Engineer: The target is an IMS import disulfide relay-system CHCH-CHCH-like Cx9C domain-containing protein from Saccharomycetales. Its sequence: MSGLLDQILMEDIARNCPQQFLAFHKCMGDPQGSNCGTEQVQLAVCIKGQVPAFQKIQGECGGRLQAYEACLKNARGDTKRCEGDLKILRKCALGSVS

The site spans several helices and a connecting loop. Our starting antibody Fv, numbered sequentially along each chain, is: VH: QVQLQESGPGLVAPSQSLSITCTVSGFSLTSYIVNWVRQPPGKGLEWLGMIKSSGSTLYNSALKSRLSISKDNSKSQVFLKMNSLHTDDTARYYCARISFIGFVYWGQGTTLTVSS VL: DIVLTQSPASLSASVGETVTITCRASGNIEKYLAWYQQKQGKSPQLLVYYADILMDGVPSRFSGSGSGTQYSLKINSLQPDDFGSYYCQHFYGSSYTFGGGTKLEIK

Folding the sequences together gives this model.
Amino acid sequence: MSGLLDQILMEDIARNCPQQFLAFHKCMGDPQGSNCGTEQVQLAVCIKGQVPAFQKIQGECGGRLQAYEACLKNARGDTKRCEGDLKILRKCALGSVS
Amino acid sequence: QVQLQESGPGLVAPSQSLSITCTVSGFSLTSYIVNWVRQPPGKGLEWLGMIKSSGSTLYNSALKSRLSISKDNSKSQVFLKMNSLHTDDTARYYCARISFIGFVYWGQGTTLTVSS
Amino acid sequence: DIVLTQSPASLSASVGETVTITCRASGNIEKYLAWYQQKQGKSPQLLVYYADILMDGVPSRFSGSGSGTQYSLKINSLQPDDFGSYYCQHFYGSSYTFGGGTKLEIK
């Protein structure tokens, strides 16, 4: 369930949490022996506090999230069928597009 | 949607090798970390290791000598291999993705039984 | 490697009671600790991360706390849906280690 939120909001996350986003992705690409847990937590904390769409999707846009998830379940991998539901969800969560 | 699904041999004899495949959809292996976790019947969770987006790996130190994790980004598959199986390796094996928001998105798991 | 010692290993409680589960780390893990709930026959579900931040959709009767080497999960006013197993997990450093688990059973 929650695993869709970071993909849905990726551009908004990068815009509102640029340092934490960059640090996490640098760690994921780094061959050194870190599990990236520190970077992941710092990014998650920033998202919770600085990405308003995160709260909206869990709350007032929850029905639209459920509709999108239901569409994906029925699409059998054809995610293009669900682009309309995704646009509606993003419009609810982000308001007027920025 | 994010999906992970494990597939494996089900039943394997002791001393042989295990190969389990985690097939993912809805995300790119070049952008996310995938973990392997197992759970013996009636027992707790045991982290086995991970593969980062770069392909670098980390392993549970107690199992490191027997484990190998690899992936094929173009096939959206992550592979867990374990050598020298023992009956204590009987467990449900899960793959899981680290999420930016929540830390783990799990597959259903696949059961491995190690028995003669 | 950091070792997590989870206690108690099992716990019997009635609906409406308040319970606390503890997780002790062998070294400072700086709040890089998560709590999972696992119901019979299901995959684990993340409840709490960074010691005290609830995942969305988790009831507010759950709370995490702690710092350094000592961490707790508290469940107020137990509901029937809360029975199952609970695991702590750290992700400090280069490994993701689980505690031994706590089985929460109805009394």

Analyst: Every structure and outcome here is computed, not measured in an experiment.

Engineer: How is binding affected by light p.Phe91Leu?

Analyst: Positively, by prediction, so it enters the template, our best design so far. This CDR-L3 residue keeps touching target Gly37 but loses Val41 and a hydrogen bond to Asn35. Meanwhile heavy Lys52 gains target Cys36 and heavy Ser54 adds a bond to Met28, so the smaller side chain may let CDR-H2 settle closer.

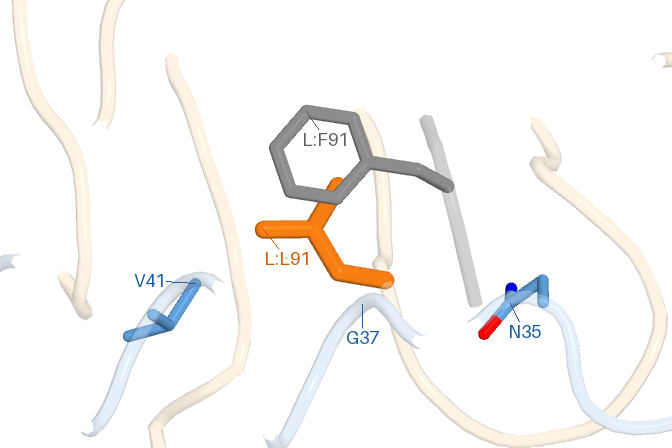
Light p.Phe91Leu beside target Asn35, Gly37 and Val41, with the old side chain gray, the new orange and the target blue. In every panel, a dashed line is a polar contact in that particular model; some don't hold up in repeat predictions, and the text doesn't count them.

Engineer: In what direction, if any, would heavy p.Lys52Thr with heavy p.Ser99Ala move binding?

Analyst: Sharply downward in the prediction, with no reliable pose. Lys52 hydrogen-bonds to the target backbone at Cys27, Asp30, Gln32 and Ser34, whereas Ser99 only grazes Gln40. Threonine's short reach is the likelier cause, though the pairing prevents certainty.

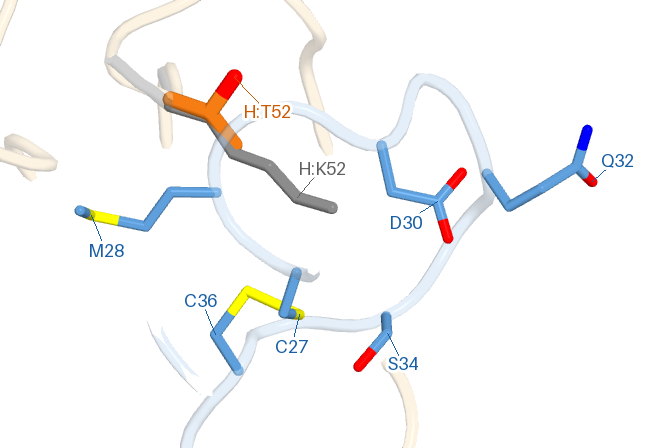
Heavy p.Lys52Thr, overlaid on the template pose, near target Cys27, Asp30, Gln32 and Ser34.

Engineer: Is binding preserved with heavy p.Ser56Gly and light p.Tyr32Asn?

Analyst: No, it's predicted to fall. Glycine nearly loses serine's contact with target Pro31. Asparagine keeps target Val41 but lacks tyrosine's Thr38 contact and Gln42 hydrogen bond. Either shortening could be responsible.

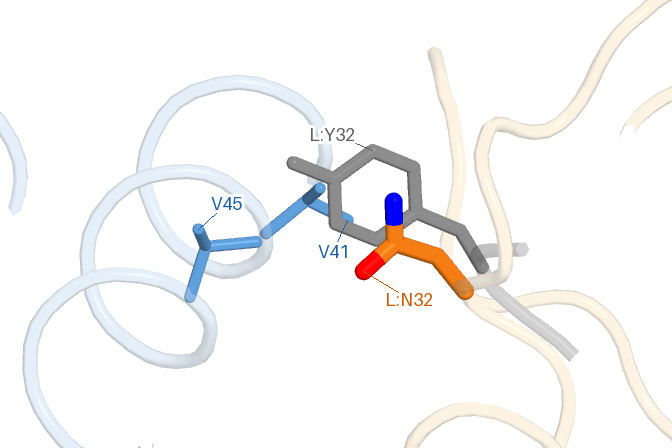
Light p.Tyr32Asn near target Val41 and Val45, with the old binder overlaid on the new pose.

Engineer: What does heavy p.Ile98Tyr do to binding?

Analyst: It's predicted to weaken it greatly. Isoleucine in CDR-H3 rests against target Gln40. A larger ring may fit poorly there, but no dependable pose emerges to show it.

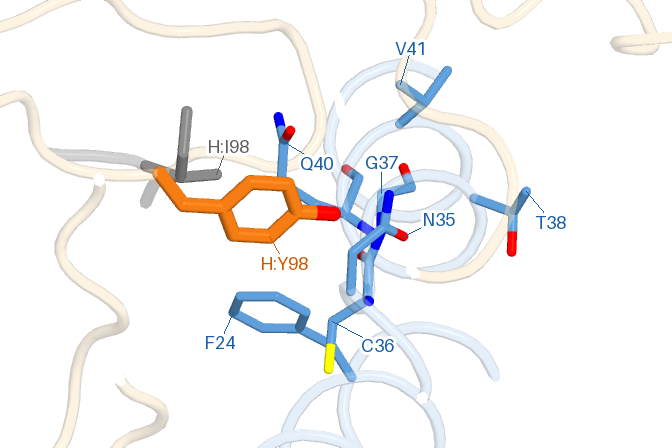
Heavy p.Ile98Tyr, overlaid on the template pose, near target Phe24, Gln40 and Val41.

Engineer: Which way would heavy p.Leu58Ala move binding?

Analyst: Downward, as modelled. Leucine covers the target loop at Gly33, Ser34 and Asn35, which alanine hardly reaches. Contacts elsewhere come and go, but this position seems to need bulk.

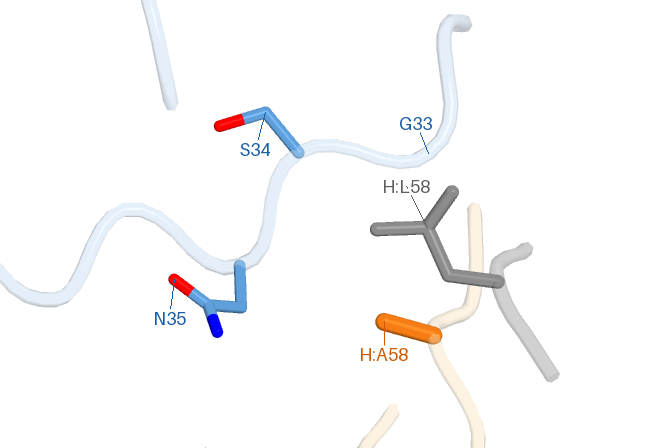
Heavy p.Leu58Ala beside target Gly33, Ser34 and Asn35.

Engineer: Does binding hold with light p.Tyr92Asp and light p.Tyr96Val?

Analyst: No, the predicted loss is large, and the pose is uncertain. These CDR-L3 tyrosines lie against target Thr38 and Asn35, respectively. Both rings go and a negative charge arrives, so the causes can't be separated.

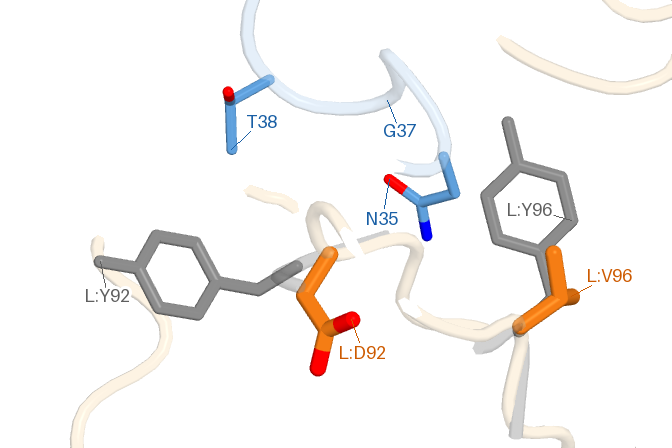
Light p.Tyr92Asp and p.Tyr96Val, overlaid on the template pose, near target Asn35, Gly37 and Thr38.

Engineer: How does binding respond to heavy p.Ser56Leu?

Analyst: It doesn't really, by prediction, so the template stays. Leucine meets target Pro31 as serine does, and its extra hydrophobic surface apparently adds little.

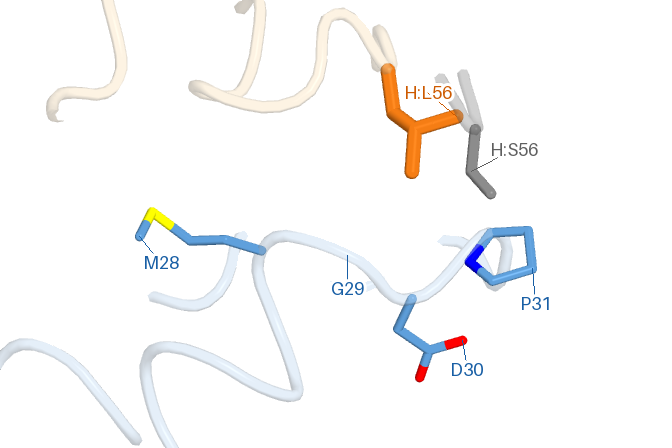
Heavy p.Ser56Leu beside target Asp30 and Pro31.

Engineer: Where would heavy p.Lys52Tyr take binding?

Analyst: Far downward in the model, without a trustworthy pose. Like threonine, tyrosine lacks lysine's flexible, charged tip, which probably suits the cluster of backbone carbonyls in the target loop. This time the mutation stands alone, so Lys52 itself appears to matter.

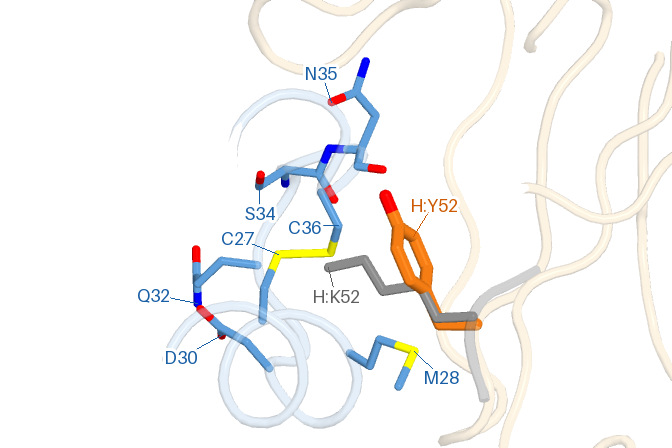
Heavy p.Lys52Tyr, overlaid on the template pose, near target Cys27, Asp30, Gln32 and Ser34.

Engineer: Is binding preserved in the light p.Tyr50Ile variant?

Analyst: No, it's expected to drop. The CDR-L2 tyrosine lies across target Val41 and Val45. Branched isoleucine may cover them less well than a flat ring, though its placement is unresolved.

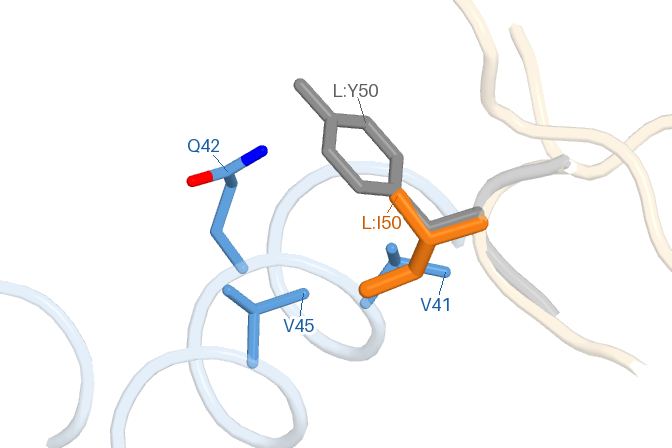
Light p.Tyr50Ile, overlaid on the template pose, near target Val41, Gln42 and Val45.

Engineer: How is binding affected by heavy p.Phe103Tyr with light p.Tyr92Lys?

Analyst: Positively, by prediction, and both join the template. The heavy ring moves from target Gln58 to Met1, while the lysine only brushes Asn35 and Thr38. Heavy Phe100 gains backbone hydrogen bonds to target Asp6 and Gln40, perhaps outweighing losses elsewhere. Neither mutation can take sole credit.

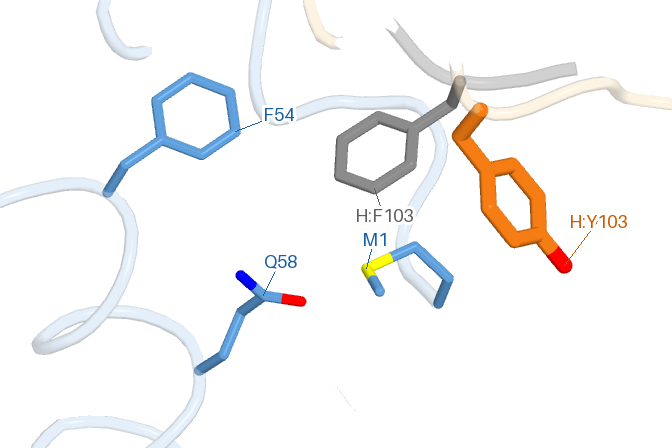
Heavy p.Phe103Tyr with target Met1, Phe54 and Gln58.

Engineer: On this template, which way would heavy p.Ile98Tyr move binding?

Analyst: Downward in the prediction, though less steeply than before. Tyrosine keeps isoleucine's contact with target Gln40, while heavy Tyr105 loses Ser2. The contacts don't clearly explain the drop, but both backgrounds favor isoleucine.

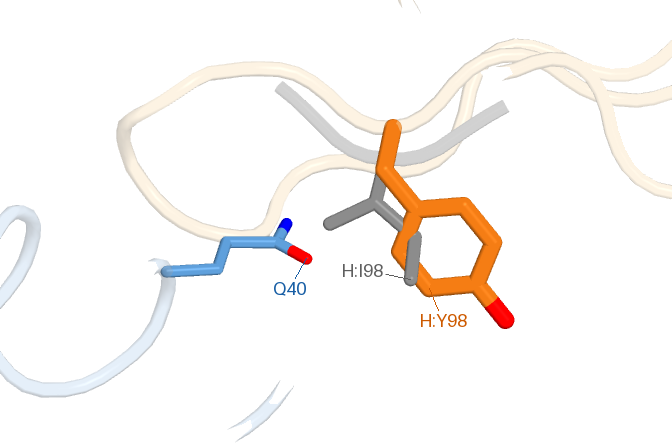
Heavy p.Ile98Tyr beside target Gln40.

Engineer: Does heavy p.Tyr105Gln preserve binding?

Analyst: It's predicted to preserve and improve it, so it joins the template. Glutamine largely gives up tyrosine's hold on target Ser2 and Gly3, and heavy Arg97 loses its salt bridge to Asp6. However, heavy Ile101 gains target Leu5, and heavy Ser54 and Ser99 gain hydrogen bonds to Met28 and Gln40. Removing the ring may let CDR-H3 seat better.

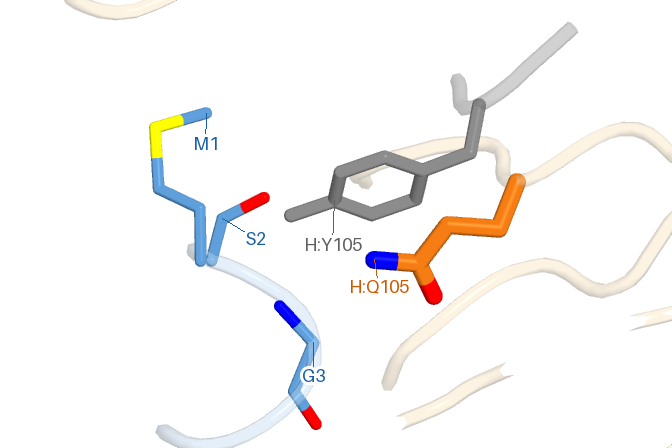
Heavy p.Tyr105Gln near target Met1, Ser2 and Gly3.

Engineer: What do heavy p.Tyr103Phe and light p.Asp52Ser do to binding?

Analyst: They lower it, as computed. The heavy ring shifts from target Ser2 to Met1, and light Asp56 loses target Gln58. Light position 52 makes no lasting contact either way. This hints that tyrosine helps at heavy 103, without isolating it.

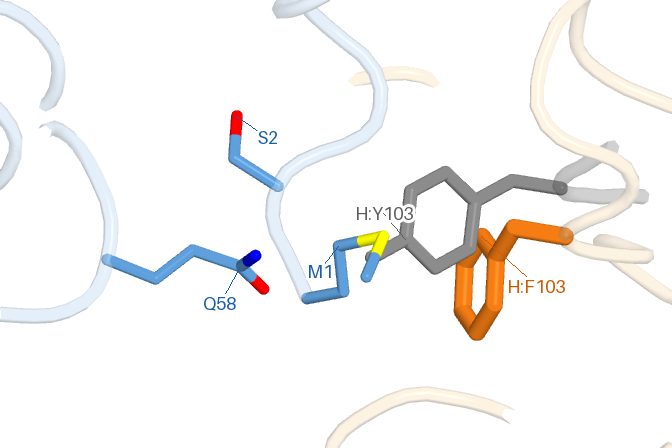
Heavy p.Tyr103Phe with target Met1, Ser2 and Gln58.

Engineer: In what direction, if any, would light p.Gly93Asp move binding?

Analyst: None; predicted binding stays put, as does the template. Aspartate loses glycine's bond to the backbone of target Asn35 but still hydrogen-bonds to that residue through its own backbone, which may explain the tolerance.

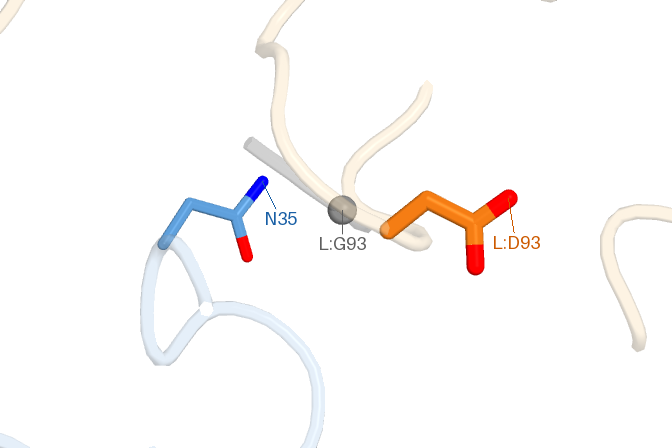
Light p.Gly93Asp beside target Asn35.

Engineer: Is binding preserved with heavy p.Phe100Glu and light p.Tyr96Trp?

Analyst: No, it's predicted to fall steeply. Phe100 nestles among target Met10, Phe21, Phe24, His25 and Leu43. Glutamate abandons that largely hydrophobic pocket and brings a negative charge near target Asp6. Tryptophan also loses tyrosine's hydrogen bond to target Asn35 and its Gly37 contact, so both may contribute.

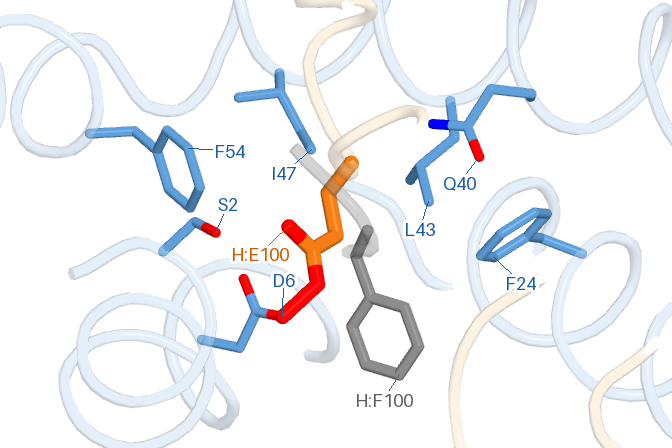
Heavy p.Phe100Glu near target Asp6, Phe24, Leu43 and Ile47.

Engineer: How is binding affected by light p.Ser94Lys?

Analyst: It isn't, really, in the model, and serine stays. Serine skims target Gly33 and Asn35. The longer lysine extends to Gln32 and Ser34, but just as lightly.

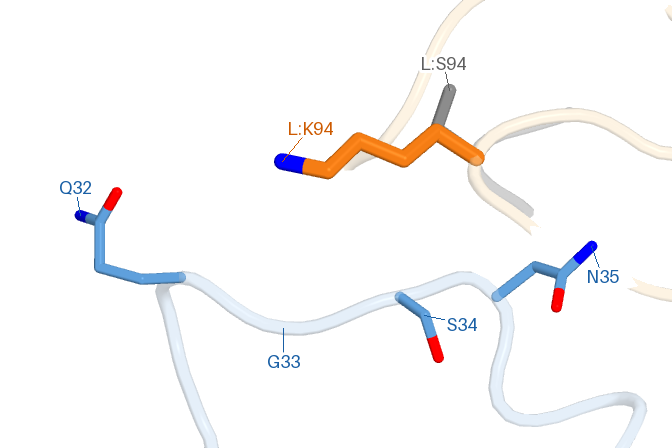
Light p.Ser94Lys near the target loop from Gln32 to Asn35.

Engineer: Which way would heavy p.Leu58Tyr move binding?

Analyst: Neither way, by prediction, so leucine stays. Tyrosine still covers target Ser34 and Asn35 and adds hydrogen bonds to the Gly33 and Ser34 backbone. Heavy Lys52 and Ser53 lose bonds to target Gln32 and Met28, however, perhaps cancelling the gain.

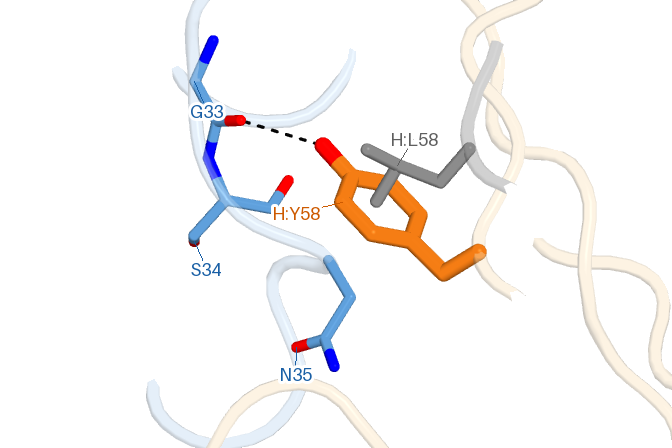
Heavy p.Leu58Tyr beside target Gly33, Ser34 and Asn35.

Engineer: Which design comes out best?

Analyst: The one carrying light p.Phe91Leu and p.Tyr92Lys with heavy p.Phe103Tyr and p.Tyr105Gln. It's predicted to bind far better than the starting candidate, with moderate confidence in the interface. Its sequence: VH: QVQLQESGPGLVAPSQSLSITCTVSGFSLTSYIVNWVRQPPGKGLEWLGMIKSSGSTLYNSALKSRLSISKDNSKSQVFLKMNSLHTDDTARYYCARISFIGYVQWGQGTTLTVSS VL: DIVLTQSPASLSASVGETVTITCRASGNIEKYLAWYQQKQGKSPQLLVYYADILMDGVPSRFSGSGSGTQYSLKINSLQPDDFGSYYCQHLKGSSYTFGGGTKLEIK

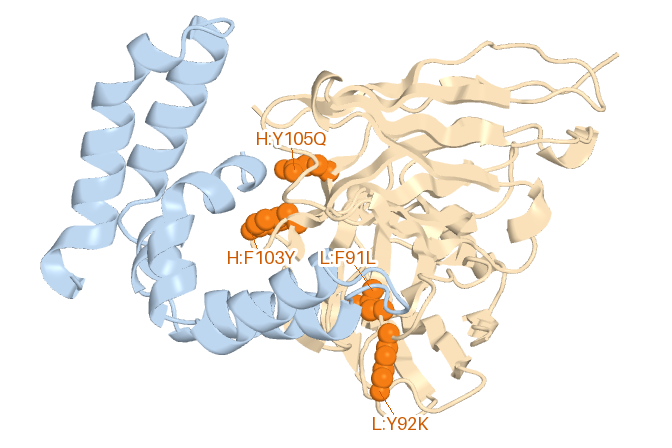
The final complex, target pale blue and binder pale orange, with mutated side chains as orange spheres.

Engineer: So what does this target want from a binder?

Analyst: The predictions favor lysine at heavy 52 for the target loop's backbone and, judging from its contacts, phenylalanine at heavy 100 for the hydrophobic pocket. They prefer isoleucine at heavy 98, leucine or tyrosine at heavy 58, and tyrosine at light 50, against target Val41. Light Tyr32 and Tyr96 look worth keeping, and heavy Tyr103 and light Lys92 help as a pair, though all that evidence comes from combined mutations.

Smaller residues beat rings at light 91 and heavy 105, where leucine and glutamine are favored despite fewer direct contacts. Heavy 56 and light 93 and 94 tolerate larger side chains without predicted gain. The models argue against replacing heavy Lys52, trimming heavy 58, putting tyrosine at heavy 98 and, probably, placing an acid in the pocket beside target Asp6.